Researcher: The target is a PPR-containing plant-like protein from Pentapetalae: MIGAYLQVGMIDKAMETYERMKASGCDPDKLTFRILIRNLEDAGKEELVDRIKKECGDYMDYPNKFLEEIERKKNVKRLVVDFF

The starting antibody Fv, with each chain numbered sequentially, is: VH: EVQLQESGAELVRPGTSVKMSCKAAGYTFTDYGIGWVKQRPGHGLEWIGDIYPRFGVINYNEKFKGKATLTADTSSSTAYMQLSSLTSEDSALYYCARGLSIGSPILAYWGQGTLVTVSA VL: DIVMTQSPASLSASVGETVTITCRASENINRRLTWYQQKQGKSPQLLVYNADNLAEGVPSRFSGSGSGTQFSLKINSLQPEDFGSYYCQHSSKPPYTFGTGTKLEIK

Backbone model:
Amino acid sequence: MIGAYLQVGMIDKAMETYERMKASGCDPDKLTFRILIRNLEDAGKEELVDRIKKECGDYMDYPNKFLEEIERKKNVKRLVVDFF
Amino acid sequence: EVQLQESGAELVRPGTSVKMSCKAAGYTFTDYGIGWVKQRPGHGLEWIGDIYPRFGVINYNEKFKGKATLTADTSSSTAYMQLSSLTSEDSALYYCARGLSIGSPILAYWGQGTLVTVSA
Amino acid sequence: DIVMTQSPASLSASVGETVTITCRASENINRRLTWYQQKQGKSPQLLVYNADNLAEGVPSRFSGSGSGTQFSLKINSLQPEDFGSYYCQHSSKPPYTFGTGTKLEIK
Repeated sequence: MIGAYLQVGMIDKAMETYERMKASGCDPDKLTFRILIRNLEDAGKEELVDRIKKECGDYMDYPNKFLEEIERKKNVKRLVVDFF
Repeated sequence: EVQLQESGAELVRPGTSVKMSCKAAGYTFTDYGIGWVKQRPGHGLEWIGDIYPRFGVINYNEKFKGKATLTADTSSSTAYMQLSSLTSEDSALYYCARGLSIGSPILAYWGQGTLVTVSA
Repeated sequence: DIVMTQSPASLSASVGETVTITCRASENINRRLTWYQQKQGKSPQLLVYNADNLAEGVPSRFSGSGSGTQFSLKINSLQPEDFGSYYCQHSSKPPYTFGTGTKLEIK
């Protein structure tokens, strides 16, 4: 659901769905956070990115390791693009 | 300033119902959840459930299903809890509390409590 | 339901001492553990959320730690206003149960 909204650029709907998920006692998983962070960064939504990065720590034991992994994969993708 | 004002103490008879209120001020009522907590001496704190007006979501502790009913009136910024079929076990102090953030069940702002005394 | 067990049930300490209260969850709750303080005759107040985040206005002598199933609340340099009851609560999945409580008394 969240990914589908982001694919069509419906960021407000994606965020609403994320908040409803939490309110219903359904935990966002690492994949959900990865999708949110990547797409919000690509859309230039810096305030939302910062908020989601802080909130992801609520749902995992090692949030800094997770966030470092996301940044590392971003850099590898950027490097590949630069060589082409 | 976030404020939650709960209704006054209730002295009621077994087998009846009581409906208490939690009036919110200082924030956009529909944006946050309201949780309800029971406190009895010797029993600590018990989570009853919460209501999220924004999402139309209500969560109940199974222990309180059939006992407690949570509602909200957006036009008056007021959450309600009704307790039915009262027994002496329902004599307690009942708190409402607002969530820390949108979607969060973490109880950041608490009312002063409503004392319910069930007496024959 | 996730069972939250606090220890000790009660604790006596002097002003200036450092105390530690523990909370154990019956299953993994990641970092979704909250601490509340309740002073005699008052409503509970949020102290620490998500294991180690101090709520607004909470003195830095309070700190939380832990993840998974084992959590601690530490109070450095105990002050007279710190006595009362302390409760943990998880926010992993409903029902969001509270710990059994710890009563902190000043010697």

Modeller: All structures and binding effects here are computed predictions, so experiments might show something different.

Researcher: What does heavy I102F do?

Modeller: Predicted affinity decreases. Heavy I102, in CDR-H3, rests against target E19, and with phenylalanine the model finds no reliable binding arrangement. A rigid ring may fit poorly where an aliphatic side chain sits.

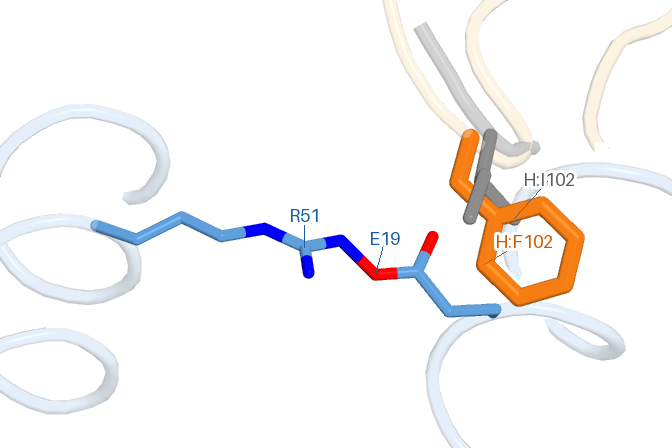
Heavy I102F near target E19 and R51, with the old side chain gray, the new one orange and target residues blue. Here and below, any dashes link polar atoms that lie close in one sampled model; the text follows the consensus of the predictions, so the two can differ.

Researcher: How about light R32F?

Modeller: The predicted effect is negative. In CDR-L1, light R32 forms a salt bridge with target D27, hydrogen-bonds to the D58 backbone and lies against D58 and Y59. Phenylalanine keeps the packing but loses the polar bonds. Light R31 gains a salt bridge to target D58, apparently too little to compensate.

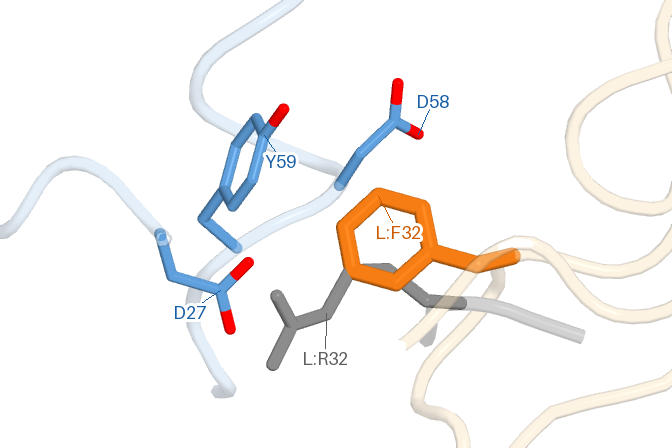
Light R32F with target D27, D58 and Y59.

Researcher: And light R32A+P94D?

Modeller: Predicted affinity decreases sharply, and the complex becomes uncertain. Alanine cannot supply the arginine's charge or reach, while aspartate puts a charge where light P94, in CDR-L3, meets target G25. Either swap could be responsible.

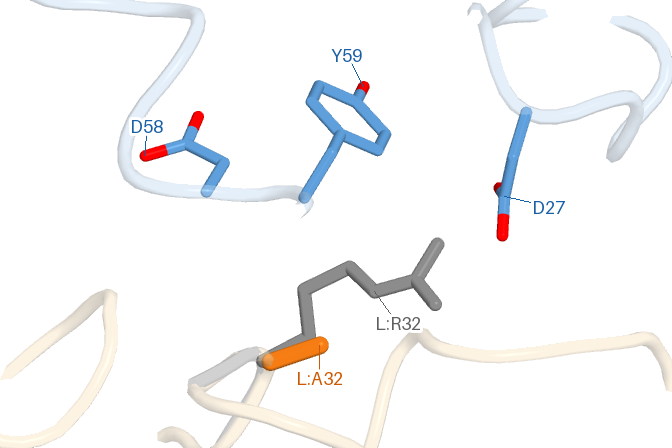
Light R32A, overlaid on the earlier design's pose, with target D27, D58 and Y59.

Researcher: What happens with heavy V57E?

Modeller: The predicted effect is strongly negative. Heavy V57, in CDR-H2, only grazes target A23 and S24, and the glutamate candidate has no dependable pose. Those small, uncharged residues offer no counter-charge, which may make a carboxylate costly here.

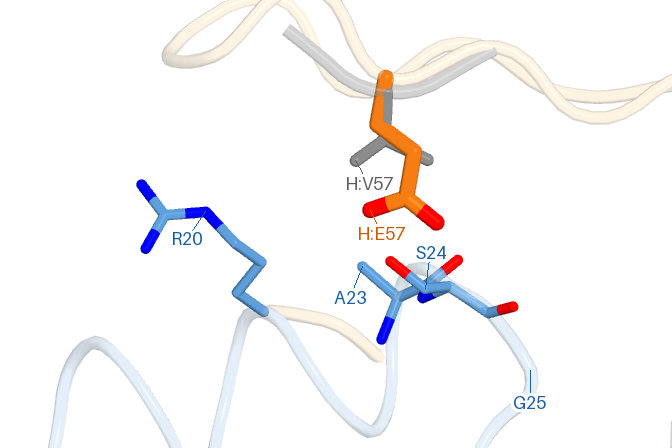
Heavy V57E, overlaid on the earlier design's pose, with target R20, A23, S24 and G25.

Researcher: What about heavy V57I+I102L?

Modeller: Predicted affinity increases, and this candidate becomes the reference. Isoleucine is a carbon larger than valine and turns the glancing contact with target A23 and S24 into real packing. Heavy L102 lies against target E19, as isoleucine does. The closer fit at heavy 57 is a plausible cause, but the swaps arrive together, so neither can take the credit.

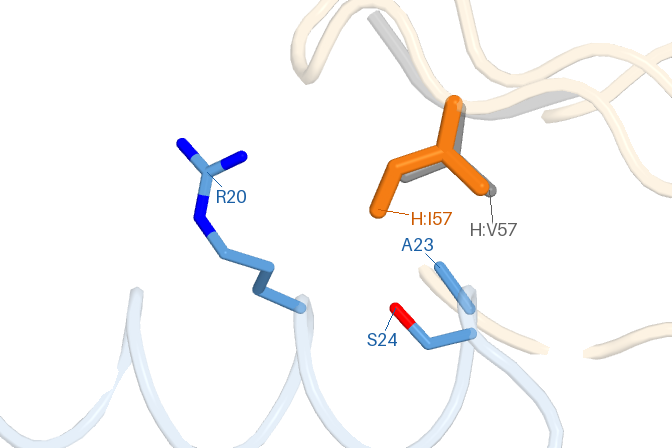
Heavy V57I with target R20, A23 and S24.

Researcher: From that reference, how does heavy L102Q + light R31Y fare?

Modeller: It brings a large decrease in predicted affinity, with no trustworthy pose. Glutamine puts a polar amide where leucine meets target E19. Tyrosine removes the positive charge of light R31, which skims target G57 and D58. Lost nonpolar contact and weaker attraction to an acidic patch could both matter.

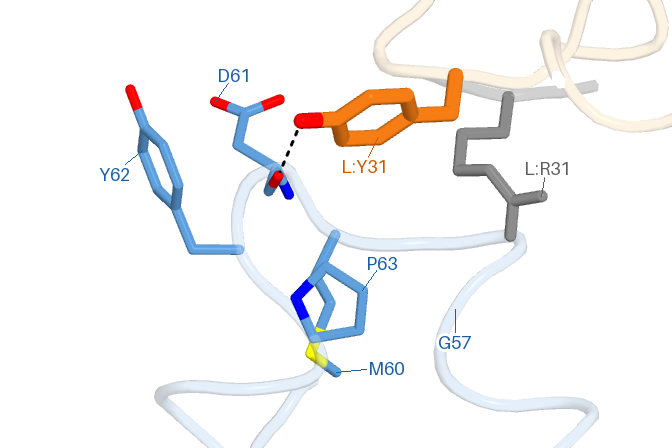
Light R31Y with target G57, M60, D61, Y62 and P63.

Researcher: And light N30K+N53L?

Modeller: Here the predicted effect is heavily negative. In the reference, light N30 of CDR-L1 touches target Y59 and hydrogen-bonds to its backbone, while light N53 of CDR-L2 brushes target K54. The candidate cannot be placed reliably, so the contacts do not reveal whether the long, charged lysine or the nonpolar leucine is the trouble.

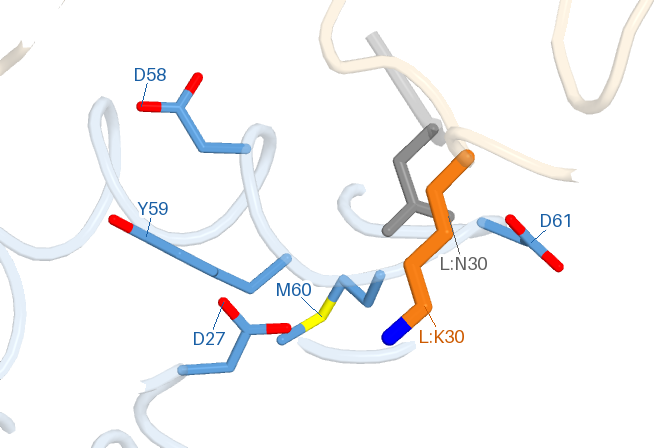
Light N30K with target D27, D58, Y59, M60 and D61.

Researcher: What comes of heavy Y52F?

Modeller: Predicted affinity decreases steeply, leaving the binding mode unresolved. Heavy Y52, in CDR-H2, sits against target A23, and phenylalanine lacks only its hydroxyl. That packing contact does not explain the loss. The hydroxyl might help organize the antibody's own loops, but that is conjecture.

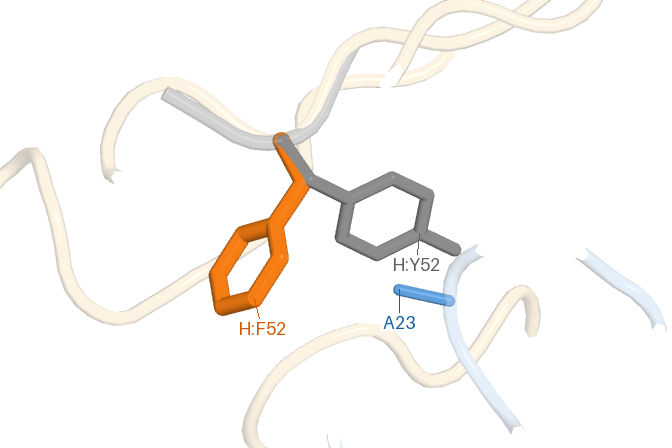
Heavy Y52F, overlaid on the earlier design's pose, with target A23.

Researcher: How does heavy I57N compare?

Modeller: Predicted affinity is essentially unchanged, and the reference keeps isoleucine. Asparagine trades the packing against target A23 and S24 for a hydrogen bond to the A23 backbone. Elsewhere, light N28 gains a hydrogen bond to target D61. Heavy 57 seems to accept a neutral side chain that engages the target in either way.

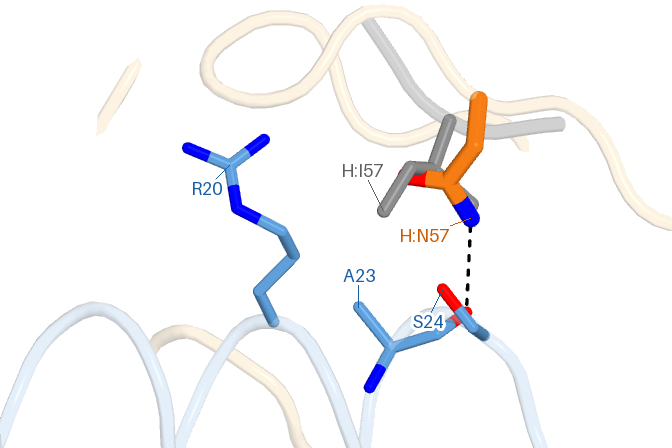
Heavy I57N with target R20, A23 and S24.

Researcher: What about heavy G103A + light S92V?

Modeller: Together they have a negative predicted effect. Heavy G103, in CDR-H3, has only faint contact with target E19, K22 and A23 in the reference, whereas alanine presses against K22 and A23. In CDR-L3, light S92 grazes target D27, and valine grazes G25 as well. The added contact does not explain the decrease. The methyl may strain the heavy loop, or valine may suit the nearby aspartate less than serine does.

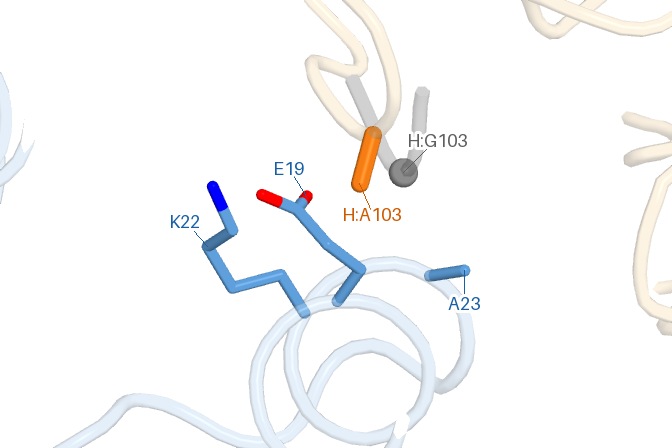
Heavy G103A with target E19, K22 and A23.

Researcher: And heavy Y52L + light R32K?

Modeller: Predicted affinity decreases greatly, and no convincing complex emerges. Leucine removes the ring that meets target A23. Lysine retains the charge but lacks arginine's broad guanidinium group, which may be needed to reach both target D27 and the D58 backbone. Both positions are sensitive to other single swaps, so this pair cannot tell us whether lysine alone would do.

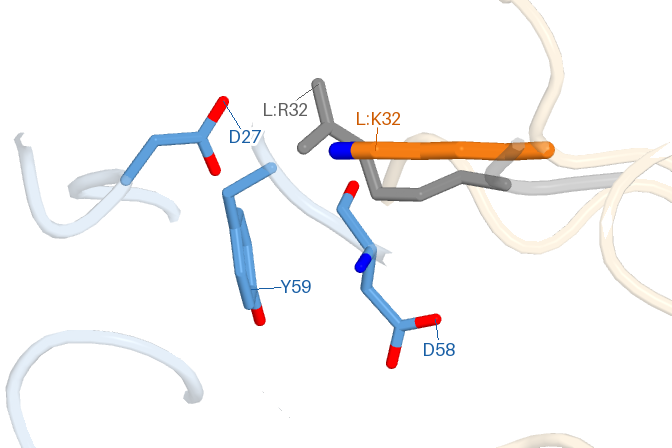
Light R32K with target D27, D58 and Y59.

Researcher: What does heavy L102Y give?

Modeller: A strongly negative predicted effect. Leucine's contact with target E19 gives way to an uncertain pose. Tyrosine and phenylalanine each fare poorly here as single swaps, which suggests that an aromatic ring is the wrong shape for this spot, with or without a hydroxyl.

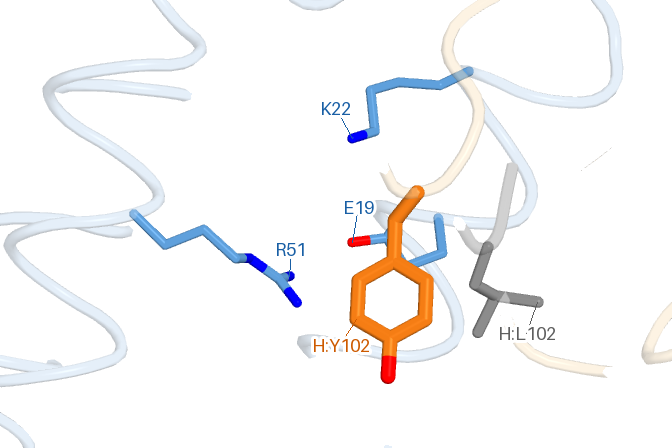
Heavy L102Y with target E19, K22 and R51.

Researcher: How about heavy Y52R?

Modeller: There is a large decrease in predicted affinity, and the model cannot settle on a placement. A flexible, charged side chain replaces the ring against the methyl of target A23. Since phenylalanine also fares badly, charge is unlikely to be the whole story, and the position seems to favor tyrosine specifically.

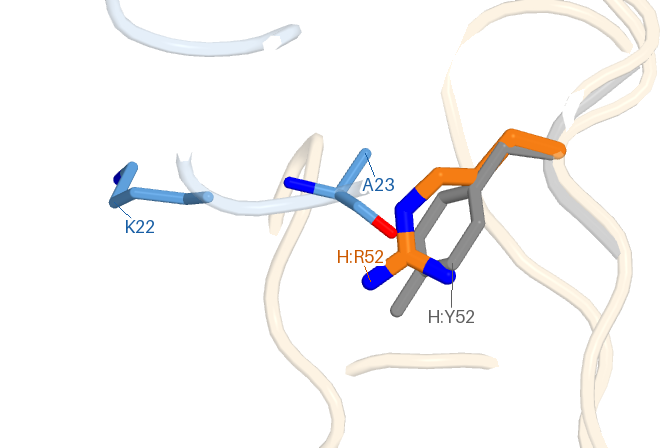
Heavy Y52R, overlaid on the earlier design's pose, with target K22 and A23.

Researcher: What happens with light N30I?

Modeller: The predicted effect is positive, making this candidate the reference. Isoleucine gives up asparagine's hydrogen bond to the target Y59 backbone but nestles against D58, Y59 and M60. That broader contact, involving tyrosine and methionine, probably outweighs the lost bond. Light N28 also hydrogen-bonds to target D61, though the same bond appears with heavy I57N without a net gain.

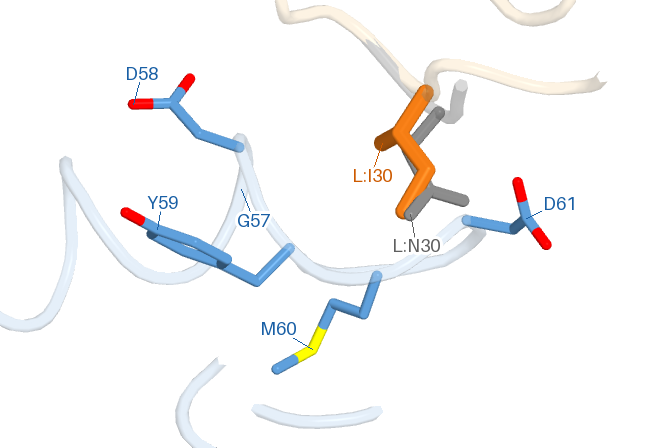
Light N30I with target G57, D58, Y59, M60 and D61.

Researcher: And heavy F55L+L102Y on that reference?

Modeller: Predicted affinity decreases substantially. Heavy F55, in CDR-H2, spreads across target E16, E19, R20 and A23, while leucine retains only the packing and backbone hydrogen bond with R20. Heavy R54 loses its salt bridge to target E16, and heavy I57 loses contact with target S24. Heavy Y102 does lie against target E19 here. The smaller leucine probably covers the helix less well, but L102Y is damaging by itself, so the cost of F55L is unknown.

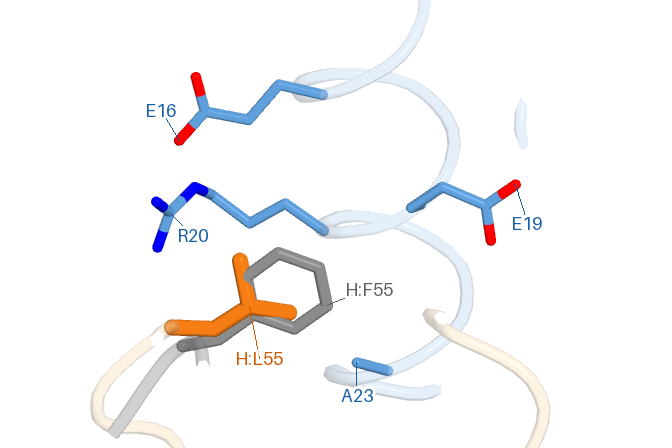
Heavy F55L with target E16, E19, R20 and A23.

Researcher: Which design comes out best overall?

Modeller: The one carrying heavy V57I+I102L and light N30I. Its predicted affinity increases greatly over the start, although the modelled interface is only moderately confident. Its sequence is: VH: EVQLQESGAELVRPGTSVKMSCKAAGYTFTDYGIGWVKQRPGHGLEWIGDIYPRFGIINYNEKFKGKATLTADTSSSTAYMQLSSLTSEDSALYYCARGLSLGSPILAYWGQGTLVTVSA VL: DIVMTQSPASLSASVGETVTITCRASENIIRRLTWYQQKQGKSPQLLVYNADNLAEGVPSRFSGSGSGTQFSLKINSLQPEDFGSYYCQHSSKPPYTFGTGTKLEIK

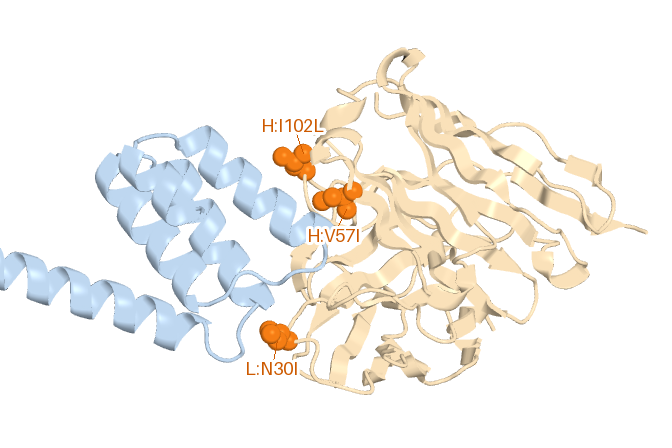
The final complex, with the target pale blue, the binder pale orange and side chains that differ from the start as orange spheres.

Researcher: So what does this target want from a binder?

Modeller: On the target helix from E16 to S24, the predictions favor tyrosine at heavy 52 against A23, a broad ring at heavy 55 and arginine at heavy 54 to pair with E16. They favor an aliphatic residue at heavy 102 beside target E19, and isoleucine or asparagine at heavy 57. Heavy N59 and G103 hydrogen-bond to the target backbone in the final model, and glycine looks the safer choice at heavy 103.

Around target D27 and D58 to D61, they favor arginine at light 32 for its salt bridge and backbone bond, with isoleucine at light 30 for nonpolar contact. Light N28, N50 and N53 add hydrogen bonds to target D61, D58 and K54, respectively, and light P94 covers target G25.

The predictions argue against rings at heavy 102, glutamate at heavy 57, and replacing heavy Y52 or light R32, even with a side chain of similar bulk.